# Binding Immunity protein 8

The target is Immunity protein 8 from Moraxella cuniculi.

Target sequence: MQAILKEIYAADADIVLTKYQPEDPDFFDLDLCLLIGASDKEGADIFYLTICTPKWFDEQNFKAPVRGYLLVDCFNLDQIKTKIQHCIEQASGNSWHEIANQINQFALWEFDNYQ

Starting minibinder sequence: MTEEEERRARRLIRVVLIRALRLLARGDLSPSEAFEEAKDAIVDELGDPEERKLFNEVAYAKSDRFIRSLERMFELRRRLRREQ

Structure prediction before any mutation:
Amino acid sequence: MQAILKEIYAADADIVLTKYQPEDPDFFDLDLCLLIGASDKEGADIFYLTICTPKWFDEQNFKAPVRGYLLVDCFNLDQIKTKIQHCIEQASGNSWHEIANQINQFALWEFDNYQ
Amino acid sequence: MTEEEERRARRLIRVVLIRALRLLARGDLSPSEAFEEAKDAIVDELGDPEERKLFNEVAYAKSDRFIRSLERMFELRRRLRREQ
Repeated sequence: MQAILKEIYAADADIVLTKYQPEDPDFFDLDLCLLIGASDKEGADIFYLTICTPKWFDEQNFKAPVRGYLLVDCFNLDQIKTKIQHCIEQASGNSWHEIANQINQFALWEFDNYQ
Repeated sequence: MTEEEERRARRLIRVVLIRALRLLARGDLSPSEAFEEAKDAIVDELGDPEERKLFNEVAYAKSDRFIRSLERMFELRRRLRREQ
């Protein structure tokens, strides 16, 4: 069973990813909703992931460990999709629940803390 | 509002969206109900009146677009999970 990215959207409904251009290519963040499911089955679960540049991340001055961020050098939708797919492909297991729990380590799963 | 204040408010909106997604996973609420419940919970957790005010301003200004995003995601999820 392998996880695949089936759909990707900006969490802000006014943003169309294929047209998105950050005002500063070196300083931005963008919240994403990811639909990820098994390659051989219908369906997907929702995962939340923020992409951002290193400069933006540093500016936040986080005081505690964080997860759910993916650092990128610039906004390139195809490269972002490829990087996400490579990350989720590393998850393995005998059930979707096992795979989704591994993805939850870096992207926030809708069913985290639900079960 | 300063850039720093706006960034802090956006981080709180991120928390609201994540909490709303998890409320929707229970199946009891509509996207708008889940967003409002998550928003109210975060407001109740904020102790600083200045943070409450800032958060409410950003959440109010952005609520429609985020509720529409939740609606789209759950509609697409329903299509993808459909048996027939």

All structures and outcomes here are computed predictions, not measurements, and real binding may differ.

## Helix 3 and the C-terminal tail

Q: If the binder takes the mutation Q84H, would you expect stronger or weaker binding?

A: Neither; predicted binding is comparable to before. Neither side chain holds a steady target contact from this tail position, which may explain the tie. Binder R7 loses its salt bridge to target E59 at no evident cost. The starting sequence remains the working design.

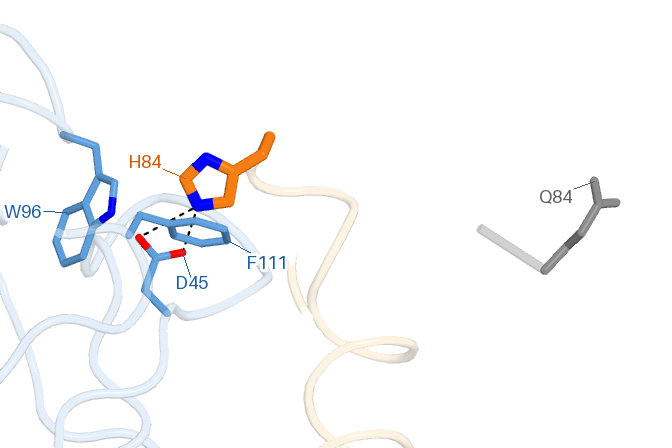
Q84H, with the old binder laid onto the new pose, shows the old side chain in gray, the new in orange and target D45, W96 and F111 in blue. Dashes in these pictures mark polar contacts in a single prediction; the description keeps to bonds found in a majority of the models.

Q: Would the R82A variant be a stronger or a weaker candidate for binding?

A: Weaker, the prediction suggests, so R82 stays. This helix 3 arginine has no steady target contact, yet the alanine variant cannot be placed reliably on the target. The contacts do not explain the loss.

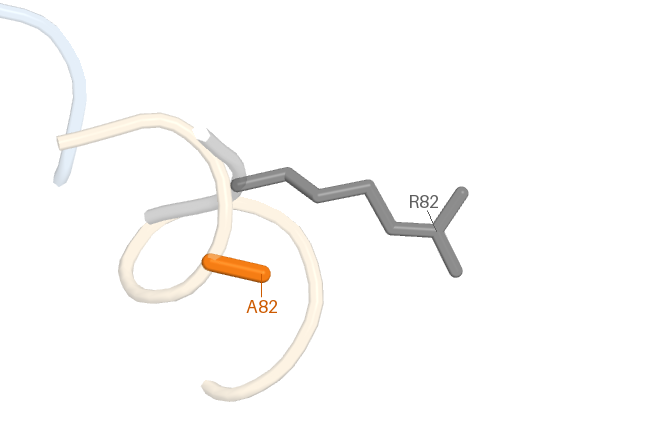
R82A is shown with no target residue close enough to draw.

Q: True or false: a variant with R65F, R81L, R82Y and E83R would outperform the working design.

A: False; it is predicted to underperform and is dropped. Binder R65 normally forms salt bridges with target D12 and D14, and binder R81 with target D45. Hydrophobic replacements cannot pair with these acids, perhaps why no dependable pose emerges, though no single mutation can be blamed.

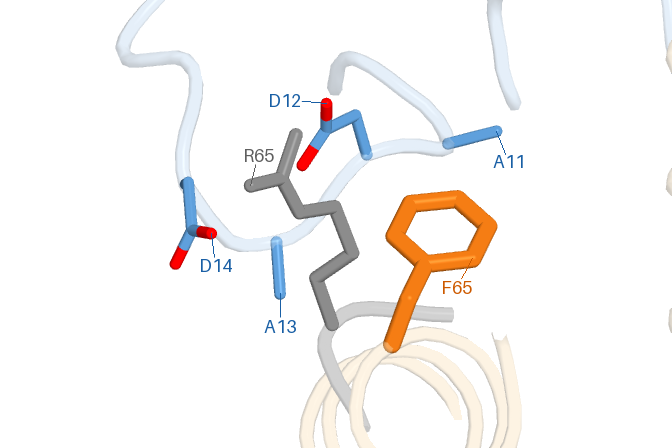
R65F is shown with target A11, D12, A13 and D14.

Q: Categorise R72Q: affinity-enhancing, affinity-reducing or affinity-neutral?

A: Affinity-neutral, as modelled. Binder R72 rests against target Y9, whereas glutamine only grazes target A13. That packing seems dispensable in this design, but the mutation is not adopted.

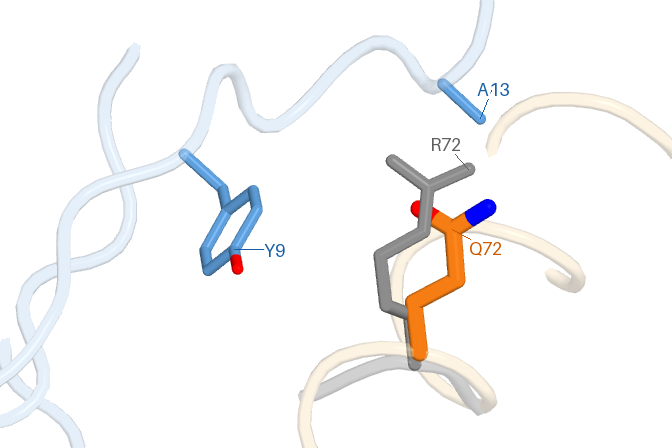
R72Q is shown with target Y9 and A13.

Q: Does combining R7Q, R72N, R77Y and R82G enhance binding?

A: No, it reduces predicted binding and is set aside. The variant has no trustworthy pose. It removes the charges pairing binder R7 with target E59 and binder R77 with target E110, and puts flexible glycine into a helix. Any of these could contribute.

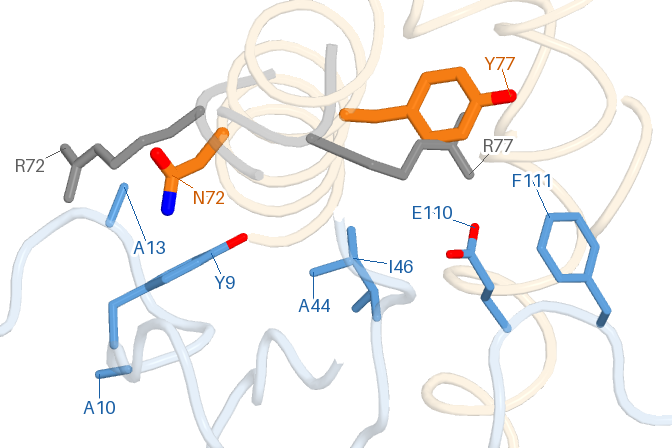
R77Y and R72N are shown with target Y9, A10, A13, A44, I46, E110 and F111.

Q: With F74I, would you call the result a stronger or weaker binder?

A: Neither; computed binding is comparable, and F74 stays. Its ring lies against target I46, while the smaller isoleucine finds no lasting partner. Binder R22 also loses its hydrogen bond to the target W109 backbone. Neither contact appears decisive here.

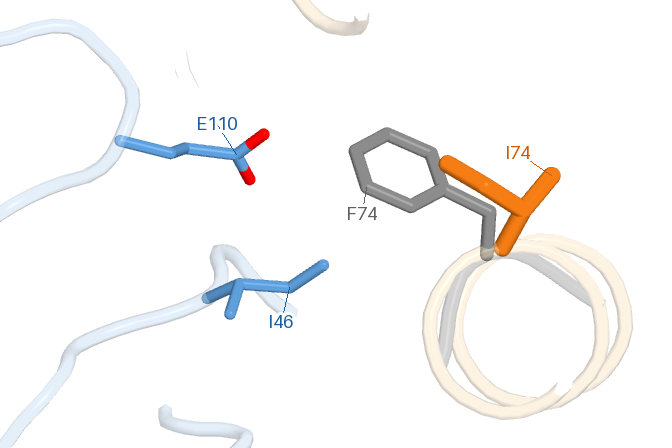
F74I is shown with target I46 and E110.

Q: Would F66W make a stronger or a weaker candidate?

A: Neither; it seems equivalent in the prediction and is not kept. Tryptophan gives up the packing of binder F66 against target A11 and D12. Meanwhile, binder S69 trades packing on target A13 for a hydrogen bond to its backbone, and binder R72 settles against that alanine, possibly compensating.

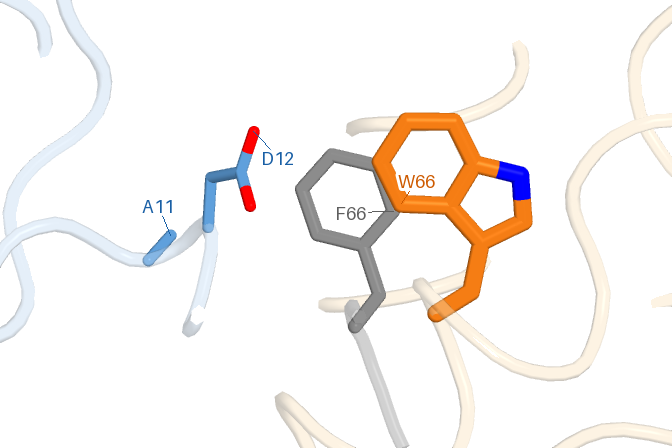
F66W is shown with target A11 and D12.

Q: True or false: S69M would bind better than the working design.

A: False; it is expected to underperform, so serine stays. Binder S69 sits against target A11 and A13 and hydrogen-bonds to the A11 backbone. Methionine is longer and lacks a hydroxyl, so the variant's uncertain placement may reflect a poor fit so near the target's main chain.

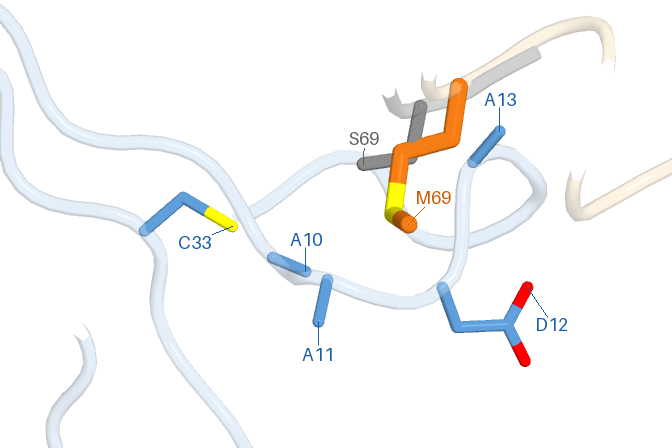
S69M is shown with target A10, A11, D12, A13 and C33.

## Helices 1 and 3 over the target's strands

Q: Is the combination R14V, L17V, R77M and R81Q affinity-enhancing, affinity-reducing or affinity-neutral?

A: Affinity-reducing, by prediction, and it is discarded. In the working design, binder R14 lies against target Y48 and hydrogen-bonds to T50, while binder R77 and R81 pair with target acids. Losing those arginines and shortening L17 plausibly leaves too little grip for a reliable pose, but their separate effects are unknown.

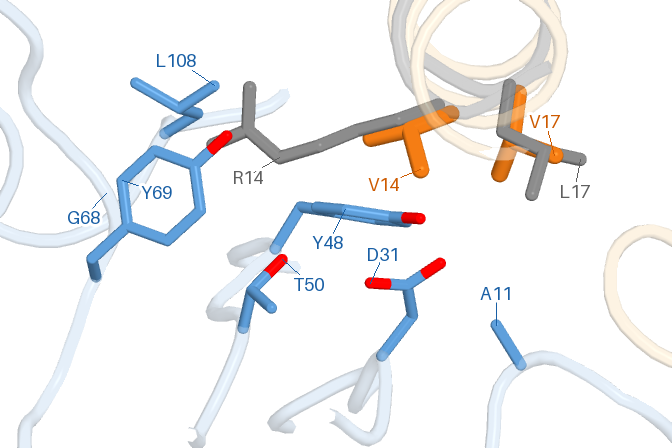
R14V and L17V, with the variant laid onto the earlier design's pose, are shown with target A11, D31, Y48, T50, G68, Y69 and L108.

Q: Does R77F alone enhance binding?

A: No, it reduces modelled binding, and R77 stays. This arginine both packs against target I46 and E110 and forms a salt bridge with E110. With phenylalanine, no convincing pose is found. A ring can pack but cannot balance an acid, which suggests that charge matters here.

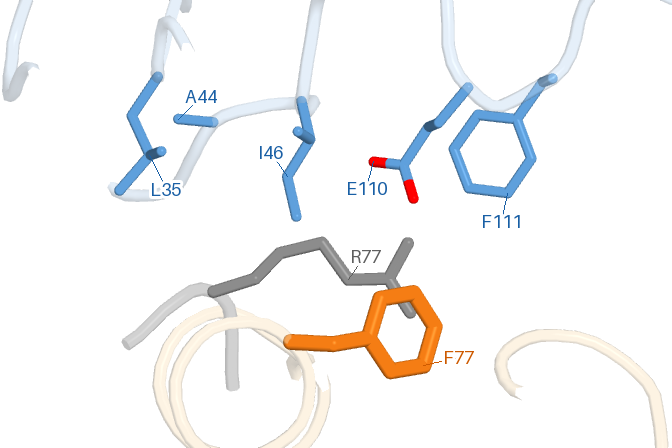
R77F is shown with target L35, A44, I46, E110 and F111.

Q: If L17Y is made, would you expect a stronger or weaker binder?

A: Stronger, by a large predicted margin. Binder L17, on helix 1, only brushes target A11 and Y48; tyrosine packs against both and reaches C33. The larger ring probably fills space that leucine leaves empty. Binder R14 also trades its hydrogen bond with target T50 for packing against W56. This variant becomes the working design.

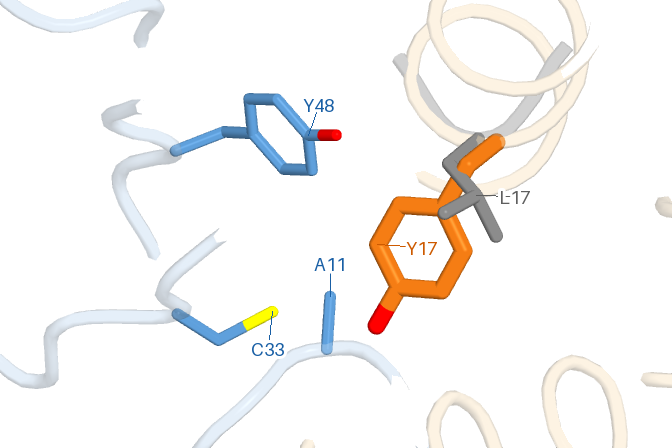
L17Y is shown with target A11, C33 and Y48.

Q: Would a variant with R11Q, I18V, L21M and R26Q be a stronger or a weaker candidate?

A: Stronger, it seems from the prediction, and all four mutations carry forward. Where binder R11 only skims the surface, Q11 packs against target F62 and hydrogen-bonds to Y69. Flexible binder M21 adds target Y48 to leucine's contacts with I46 and E110. Binder V18 retains target Y48 and L108, and binder Q26 grazes target Y114. The added contacts may explain the gain, but no mutation earns individual credit.

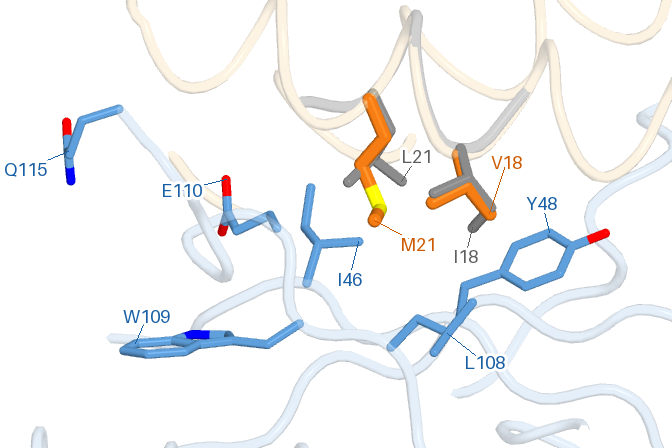
L21M and I18V are shown with target I46, Y48, L108, W109, E110 and Q115.

## The charged rim

Q: True or false: adding Q84H to the present working design would improve binding.

A: False; the two are predicted to tie, and Q84 stays. Histidine loses glutamine's faint touch on target E42. Binder R82 gains a salt bridge with that acid, while binder Q11 loses target F62 and Y69, changes that may offset each other.

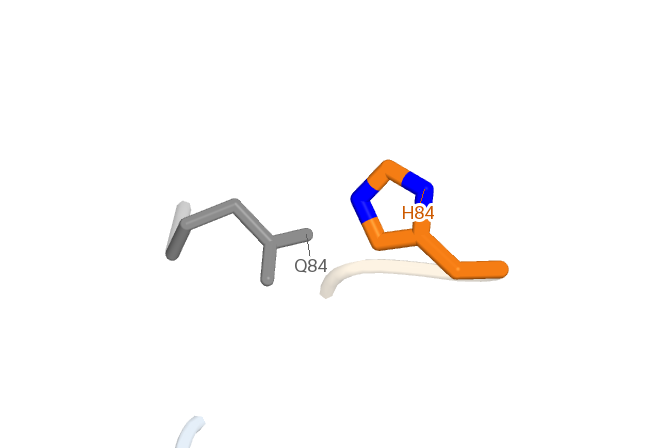
Q84H is shown with the old binder laid onto the new pose and no target residue close enough to draw.

Q: How would you categorise R22Q: affinity-enhancing, affinity-reducing or affinity-neutral?

A: Affinity-neutral in the computed comparison, so R22 remains. Glutamine keeps the hydrogen bond to the target W109 backbone and the packing against E110. It gives up a salt bridge with target D112 but also removes a positive charge near target R67. Lost attraction and relieved repulsion may roughly cancel.

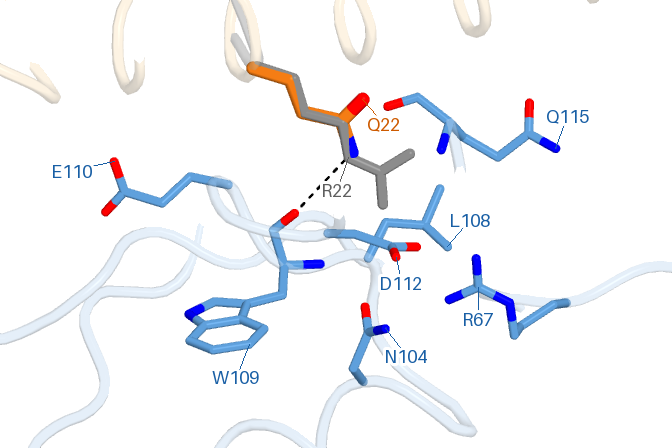
R22Q is shown with target R67, N104, L108, W109, E110, D112 and Q115.

Q: Does the L76R variant enhance binding?

A: Yes, it enhances predicted binding and becomes the working design. Binder L76, on helix 3, packs against target Y9 and L35. Arginine preserves that packing and adds a salt bridge with target E7. Its hydrocarbon stem apparently does leucine's job while its charged tip reaches the acid.

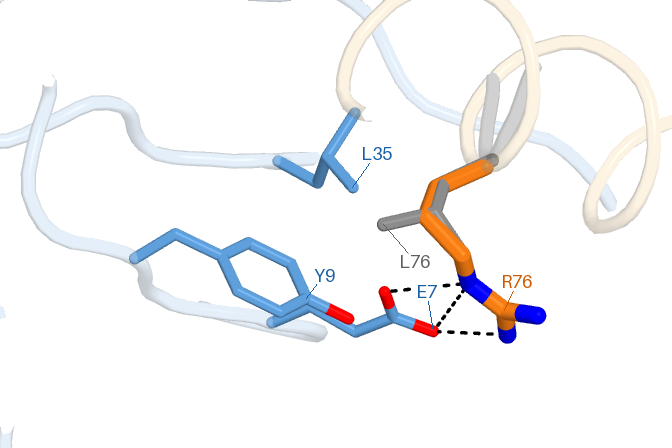
L76R is shown with target E7, Y9 and L35.

Q: If R72Q is made now, would you call the result stronger or weaker?

A: Weaker, as predicted here, so R72 stays. In this design, binder R72 hydrogen-bonds to the target A10 backbone as well as lying against Y9; glutamine keeps only the Y9 contact. Binder R77 also loses its packing against target L35. The starting design lacks that hydrogen bond, which may be why the same mutation is neutral there.

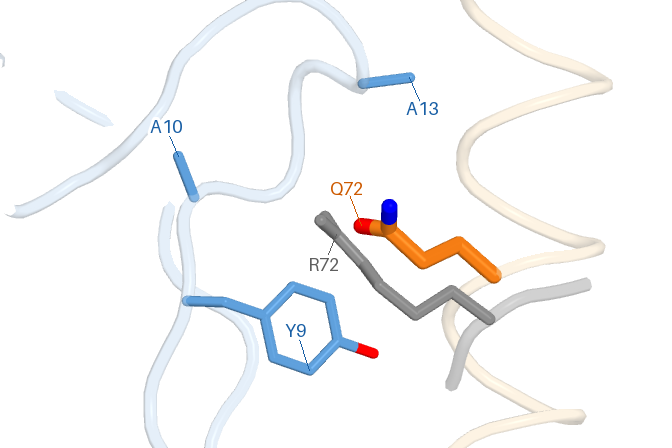
R72Q is shown with target Y9, A10 and A13.

Q: Would R22Q, R65K, R81P and Q84H together give a stronger or a weaker candidate?

A: Weaker, the modelling suggests, and none is kept. Binder K65 holds target D12 but loses arginine's links to D14 and A13. Binder Q22 and P81 give up salt bridges to target D112 and D45, respectively, and proline may strain helix 3. New contacts, including binder H84 against target W109 and F111, apparently fail to compensate. The cause cannot be narrowed to one mutation.

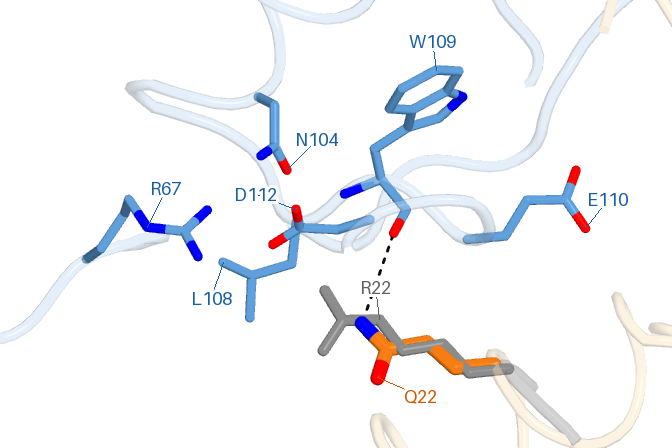
R22Q is shown with target R67, N104, L108, W109, E110 and D112.

## The hydrophobic centre and its borders

Q: True or false: R10H, V18Y, S69H and F74N together would outperform the working design.

A: False; the variant is predicted to bind far worse and is dropped. Binder H10 loses the salt bridge to target D29, and binder N74 loses target I46. The bulkier binder Y18 and H69 make new contacts, but binder Y17 leaves target C33 and binder M21 leaves target I46. One possible reading is that added bulk disturbs the central packing.

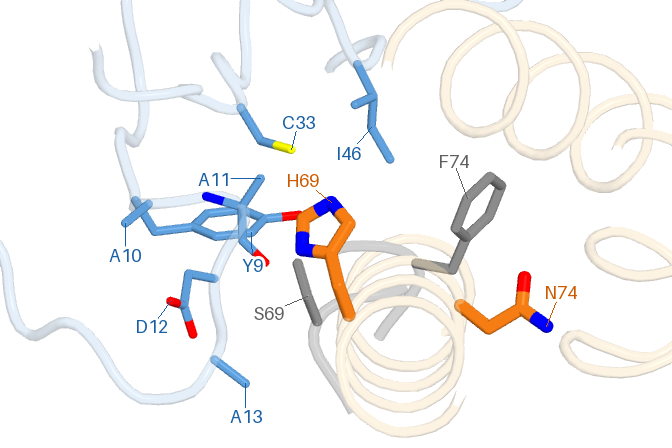
S69H and F74N are shown with target Y9, A10, A11, D12, A13, C33 and I46.

Q: Categorise R10K, Q11D, M73L and R77F together: affinity-enhancing, affinity-reducing or affinity-neutral?

A: Strongly affinity-reducing, by prediction, so the working design stands. No reliable pose emerges. Binder M73 normally spans target Y9, C33, L35 and I46, which branched leucine may not manage, and binder D11 brings negative charge toward an acidic target. R77F, unfavorable alone in the starting design, is another suspect, though the shares cannot be separated.

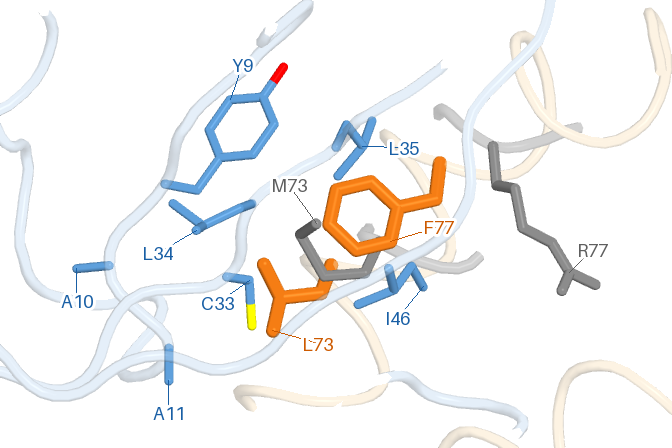
M73L and R77F are shown with target Y9, A10, A11, C33, L34, L35 and I46.

## The whole interface

The best design carries R11Q, L17Y, I18V, L21M, R26Q and L76R. It has a confidently modelled interface and is predicted to bind far better than the start.

Final sequence: MTEEEERRARQLIRVVYVRAMRLLAQGDLSPSEAFEEAKDAIVDELGDPEERKLFNEVAYAKSDRFIRSLERMFERRRRLRREQ

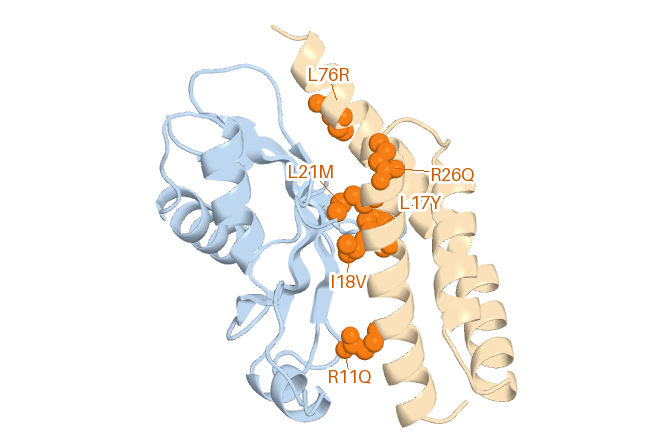
The final complex shows the target in pale blue, the binder in pale orange and the side chains that differ from the start as orange spheres.

The predictions favor a well-filled hydrophobic centre bordered by positive charge. On helix 1, tyrosine at binder position 17 gives the clearest gain, lying against target A11, C33 and Y48. Binder V18, M21 and M73 extend the nonpolar packing over target Y48, I46 and L35, and binder Q11 hydrogen-bonds to target Y69, although none of these is tested alone.

Around that centre, the predictions favor arginines that combine packing with a polar contact: binder R76 with target E7, binder R77 with target E110, and binder R72 with the target A10 backbone. Binder R10, R14, R65 and R81 also meet target acids, but evidence for keeping them comes only from combined mutations. Binder position 69 appears to suit a small hydrogen-bonding residue, while positions 22, 66, 74 and 84 tolerate the single substitutions tried.

The predictions disfavor bulk at binder position 69, uncharged replacements at 77, and stripping several rim arginines at once. They also favor leaving binder R82 in place, even though it has no steady target contact.